The target is a cupin domain-containing protein from Thiotrichales, possibly one domain of a longer chain. Its site combines exposed loops with a largely hydrophobic helical surface, and the binder is a 66-residue, four-helix miniprotein.

Target: MVRRIITSTNQQGKSYIMEDSTVSNVQIPLANIDSNLKFHNLWVTNEMPVKINLQREEDPTKDVYVSTSPQKNGSMFRIVDYPPEHKLIDTVRNFSKEELEKFEKQVGVKLDYEANHPFMHSTKSIDFGIVLSGEIYLILDEEEVFLKAGDVVIQRGTNHSWANRSDNICQMAYVLLDAELISNKH

Starting binder: MSRRERIDERLQEIFERMASGDATLEEVMADLDLDDEDDAEIRRFLESMPPGMIIIALTILARQRQ

The two are predicted to dock like this:
Amino acid sequence: MVRRIITSTNQQGKSYIMEDSTVSNVQIPLANIDSNLKFHNLWVTNEMPVKINLQREEDPTKDVYVSTSPQKNGSMFRIVDYPPEHKLIDTVRNFSKEELEKFEKQVGVKLDYEANHPFMHSTKSIDFGIVLSGEIYLILDEEEVFLKAGDVVIQRGTNHSWANRSDNICQMAYVLLDAELISNKH
Amino acid sequence: MSRRERIDERLQEIFERMASGDATLEEVMADLDLDDEDDAEIRRFLESMPPGMIIIALTILARQRQ
């Protein structure tokens, strides 16, 4: 359960609480595998600078399916519940090579969870991450880093995964900003 | 039905088609109309999903349909 407070300014120019509620935009991307993996979507933006409408109360997450990466020139703010991963890993170990190869060919990627984490990915964003509770590993191509509550990560569009190897849920907060990867080649 | 619920149902249908072999990921992506707001959102979601997560989800879904 995540509490979200949204503030606003009234017609007299005074600040007030527009909303104080449990986050309702919760996505469960692997519900058929582990429903404890939850994405609590807190806010999204689609431009910079962000426009704040002084004439209307707004919640850009209302009735919206939030992608895992920000829109062009946009951002997102979310909290993720990472359950212990052993259930997922045990399930994957029971797949036959024939079962996996069918979909590996379709997607164009080979799973090598002995050498790398199955959820390795990158996005064209800069991500500000903080561990709110529990513990987790940040998995990179060349190394892994153990993180605990209060630790922070700046993810600069890098190939990575998150692995909760503990017995308890880890909760992470993220702010993702749309980014371009650039080179100074001229 | 809300826009979020509509997109969730469409994503479930897409994954079921891929798991049954009725479409490949490439075919699904080619069929999305990027001028359509829902299709653009679906494309962004699929593009941002870890590829390993897609493979695992499809494999489990294919097992459940046997």

Every structure and outcome here is computed, with nothing measured in a laboratory. Each step makes substitutions in the binder and compares the result with the reference, the best design so far.

Step 1 is M53Y+I60F, in helix 4. M53 rests against target L30 and F119, and I60 against target I33, T91 and F95. The variant's predicted binding is weaker than the reference's. F60 adds target N32, but Y53 loses L30. One or both rings may fit less well than the aliphatic chains they replace.

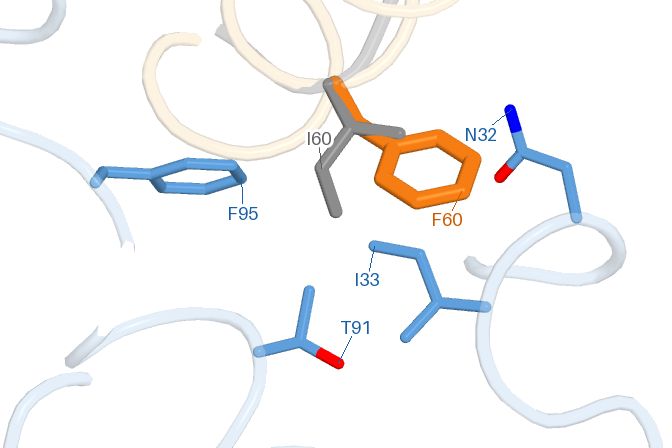
I60F with target N32, I33, T91 and F95; in close-ups the old side chain is gray, the new one orange and target residues blue. These views use one predicted model apiece and draw its polar contacts as dashes; the text goes by what most predictions agree on, which may be fewer bonds.

Step 2 is R4F+L11F, in helix 1. Both original residues touch target Y65, and R4 also meets V64 and hydrogen-bonds to the V26 backbone. The pair leaves the modelled interaction about the same. Both rings contact Y65 and F4 reaches target Q27, perhaps offsetting the lost hydrogen bond.

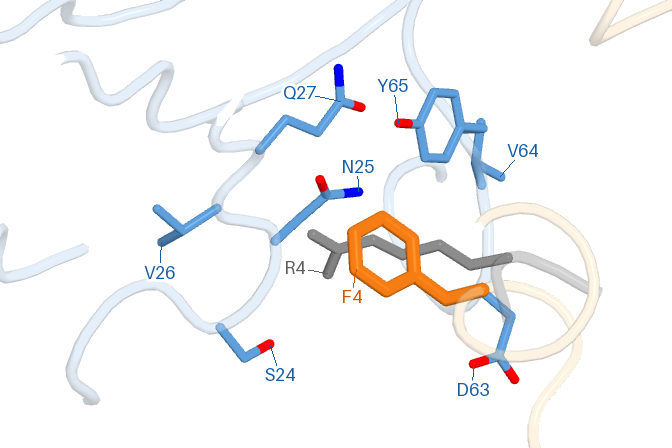
R4F with target S24 to Q27 and D63 to Y65.

Step 3 is M18F+T59P. M18, in helix 1, grazes target F103 and Q106, while T59, in helix 4, lies against target F95, E99 and F103. Predicted affinity would seem to be far lower. No reliable bound arrangement emerges. Proline lacks the amide hydrogen a helix needs and may distort helix 4, though M18F could also contribute.

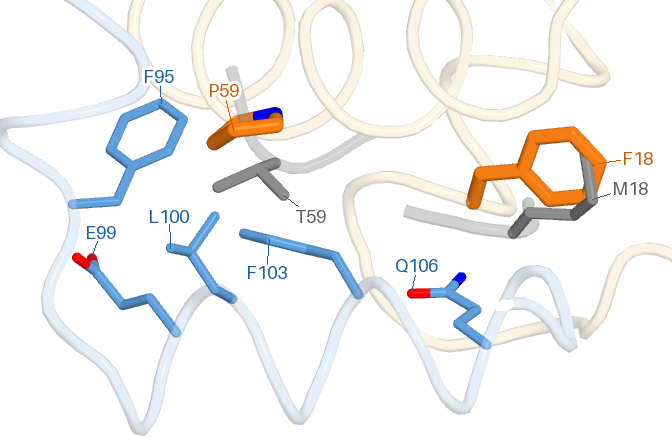
T59P and M18F with target F95, E99, L100, F103 and Q106.

Step 4 tries M18F again, in M18F+S48R. S48, in helix 3, hydrogen-bonds to target T68 through both backbone and side chain. Expected affinity: much worse. Again the binder cannot be placed with confidence. Arginine may crowd T68, but the M18F shared with step 3 could explain both failures.

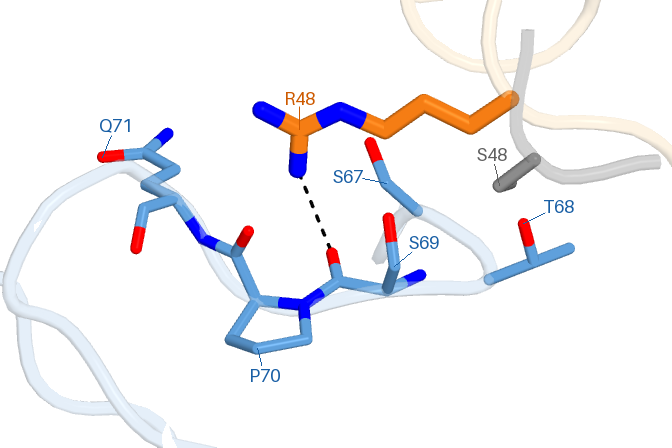
S48R with target S67 to Q71.

Step 5 is R3G+I7T, in helix 1. R3 makes a backbone hydrogen bond with target D63, and I7 leans on target Y65. The pair has essentially no effect on predicted binding. G3 still bonds to D63 and T7 still touches Y65, suggesting that neither contact needs the larger side chain.

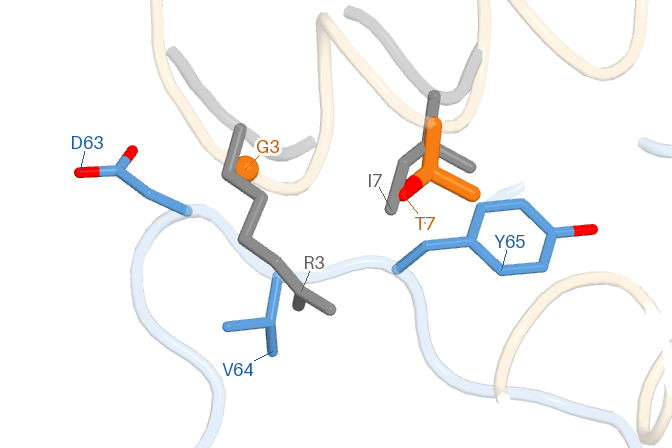
R3G and I7T with target D63, V64 and Y65.

Step 6 is I54F, in helix 4, where the isoleucine only brushes target V107. The binder is expected to show rough parity with the reference. The ring settles against V107, but binder T24 loses target Q106 and binder I56 loses target F119, so gains and losses may cancel.

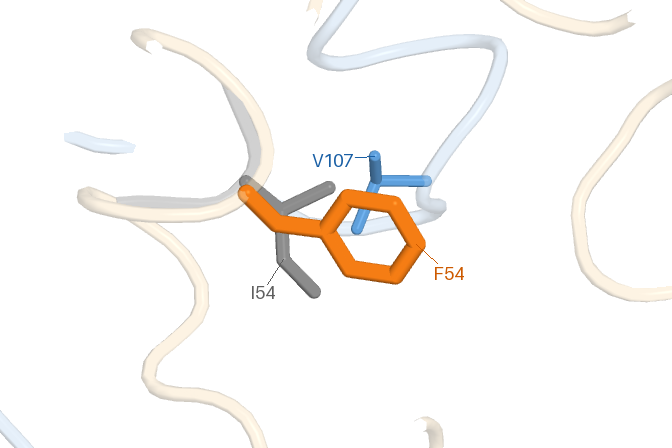
I54F with target V107.

Step 7 is L11A+I55L. L11 contacts target Y65, and I55, in helix 4, sits among target F103, E104, V107 and L111. This variant's computed binding is weaker. A11 makes no lasting contact, while L55 trades target V107 for L100 and V109. Binder D8 and E41 also lose interactions with Y65, so a looser hold on that tyrosine may contribute.

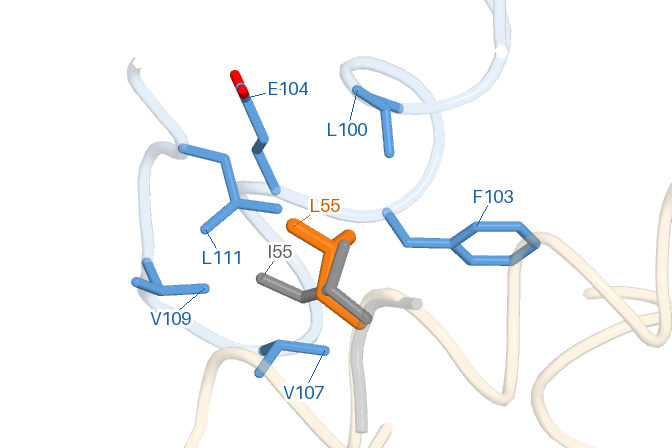
I55L with target L100, F103, E104, V107, V109 and L111.

Step 8 is A19G+R44E. A19, in helix 1, lies just within reach of target K102 and F103, and R44, in helix 3, touches target Q71. The pair weakens the predicted interaction. E44 hydrogen-bonds to target S67, but contacts with target Y65 again thin out. Glycine may also destabilize helix 1.

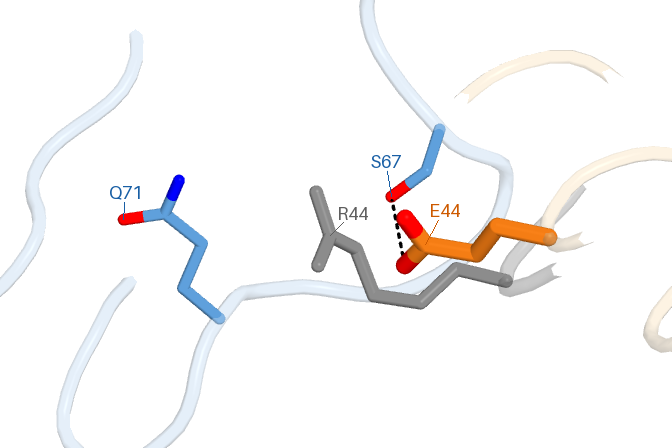
R44E with target S67 and Q71.

Step 9 is I54F+T59A, revisiting I54 beside target V107 and T59 against target F95, E99 and F103. Modelled affinity appears higher, and this design becomes the reference. F54 presses on V107, A59 keeps F95 and F103, and binder M18 now meets target Q106 and V107. Since I54F alone is neutral, the gain points to T59A or to the combination. Alanine is small and favors helices, which may let helix 4 seat better.

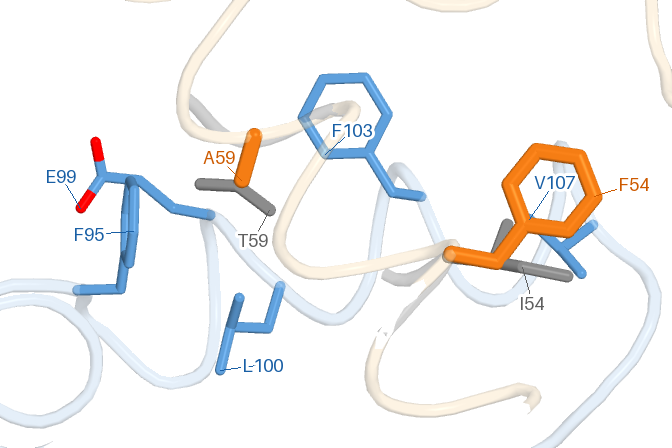
T59A and I54F with target F95, E99, L100, F103 and V107.

Step 10 is S48G+L61Q. S48 hydrogen-bonds to target T68, and L61, in helix 4, skims target N32. Predicted affinity: worse. G48 retains only a backbone bond to T68, and Q61 remains marginal. Losing the serine hydroxyl is a plausible cost, though its effect is not isolated.

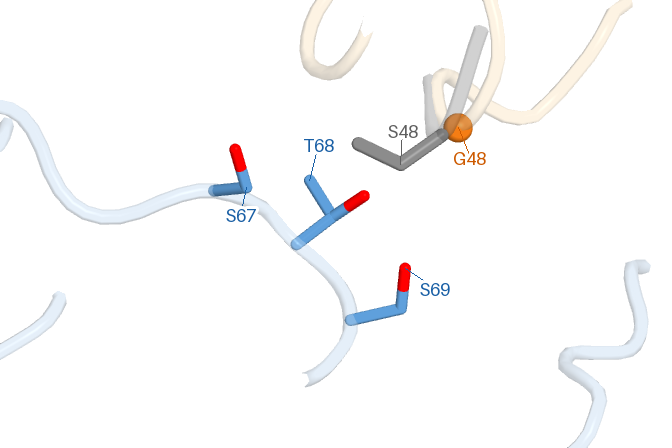
S48G with target S67, T68 and S69.

Step 11 is R4Q. In the current reference, R4 rests against target D63. The substitution improves predicted binding and is carried forward. Q4 hydrogen-bonds to the backbone of target S24 and touches N25, Q27 and Y65, while binder D8 gains a hydrogen bond to the target I28 backbone. The shorter, neutral amide probably lets helix 1 settle along this loop.

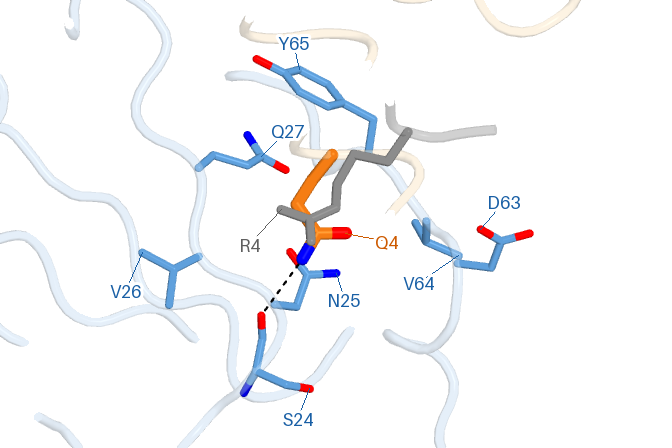
R4Q with target S24 to Q27 and D63 to Y65.

Step 12 is D8I+T24N. D8 now lies along target Q27 to P29 and hydrogen-bonds to I28 and Y65, while T24, in a binder loop, scarcely reaches target Q106. The binder is predicted to show a large loss in affinity. N24 contacts Q106, but I8 keeps only its packing with Y65, and binder Q4 loses its bond to target S24. Isoleucine's side chain cannot hydrogen-bond, which likely undoes this polar network.

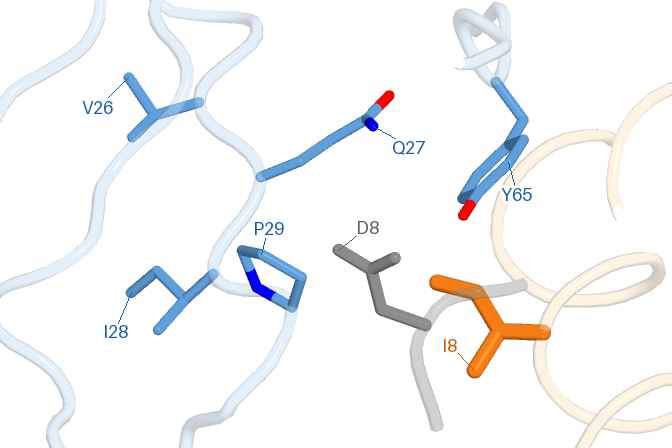
D8I with target V26 to P29 and Y65.

Step 13 is D8E+A59R, altering the same aspartate and the alanine tucked against target F95 and F103. The variant's predicted binding is far weaker. With no dependable complex to inspect, contacts cannot explain this. Glutamate may be too long for the aspartate's bonds, or arginine too bulky beside the two rings.

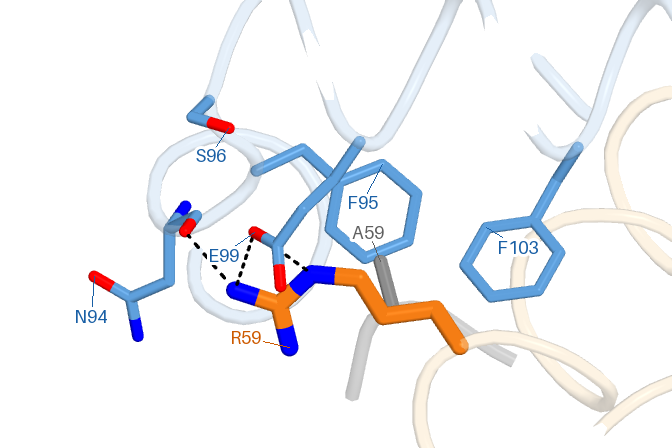
A59R with target N94, F95, S96, E99 and F103.

Step 14 is L25M+L61A. L25, in helix 2, touches target V107 and shares a backbone hydrogen bond with Q106; L61 now covers target N32 and I33. The pair greatly weakens the modelled interaction. M25 preserves both contacts, whereas A61 no longer stays in touch, and binder Q12 loses its bonds to target I28 and N32. The lost bulk at position 61 seems the likelier cause.

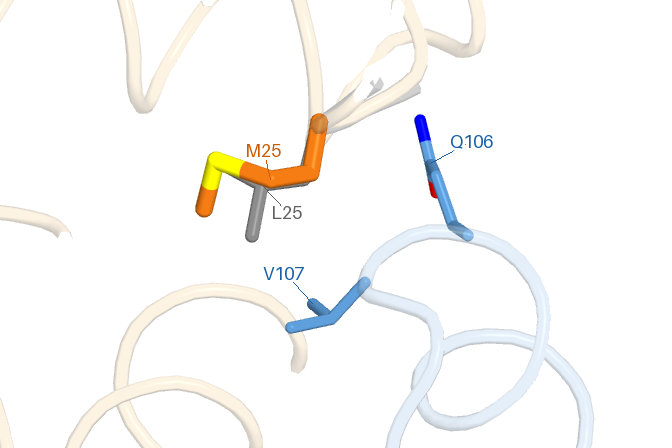
L25M with target Q106 and V107.

Step 15 is L11I+L58M. L11 is by now only loosely near target P29 and Y65, and L58, in helix 4, contacts target F103. Computed affinity would seem to be higher, making this the reference. I11 rests on P29, and M58 spans target F103 and V107. Both may fill hydrophobic space better, but neither is tested alone.

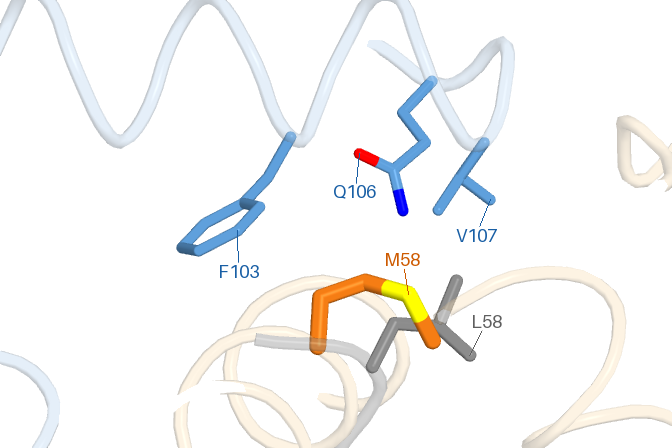
L58M with target F103, Q106 and V107.

The best design overall therefore carries R4Q+L11I+I54F+L58M+T59A. It is predicted to bind far better than the start, with a confidently modelled interface.

Final binder: MSRQERIDERIQEIFERMASGDATLEEVMADLDLDDEDDAEIRRFLESMPPGMFIIAMAILARQRQ

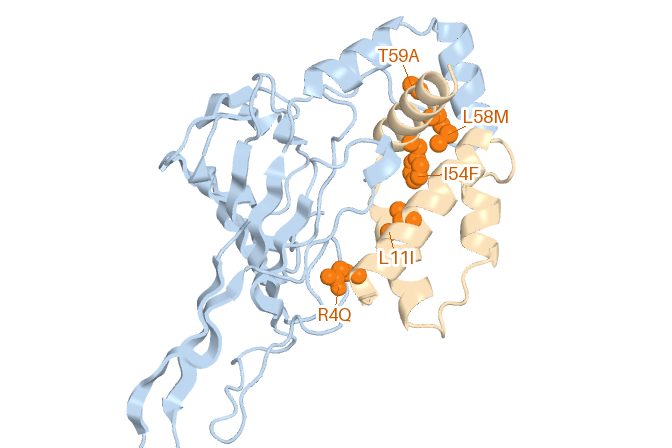
The final complex, with the target pale blue, the binder pale orange and side chains that differ from the start as orange spheres.

The predictions favor a hydrophobic helix 4, with binder F54, I55 and M58 covering target F103, V107 and V109, and a small residue at 59 beside target F95. Aliphatic chains at binder 53, 60 and 61 suit the patch around target L30 and I33.

The target's loops appear to want compact hydrogen-bonding partners: binder Q4 for the S24 backbone, D8 for I28 and Y65, and S48 for T68. Between these, binder I11 supplies hydrophobic contact with target P29.

The predictions argue against replacing binder D8 or S48, shrinking L61, adding rings at 18, 53 or 60, and placing proline or arginine at 59. Each of these cautions comes from paired substitutions, so its individual weight remains uncertain.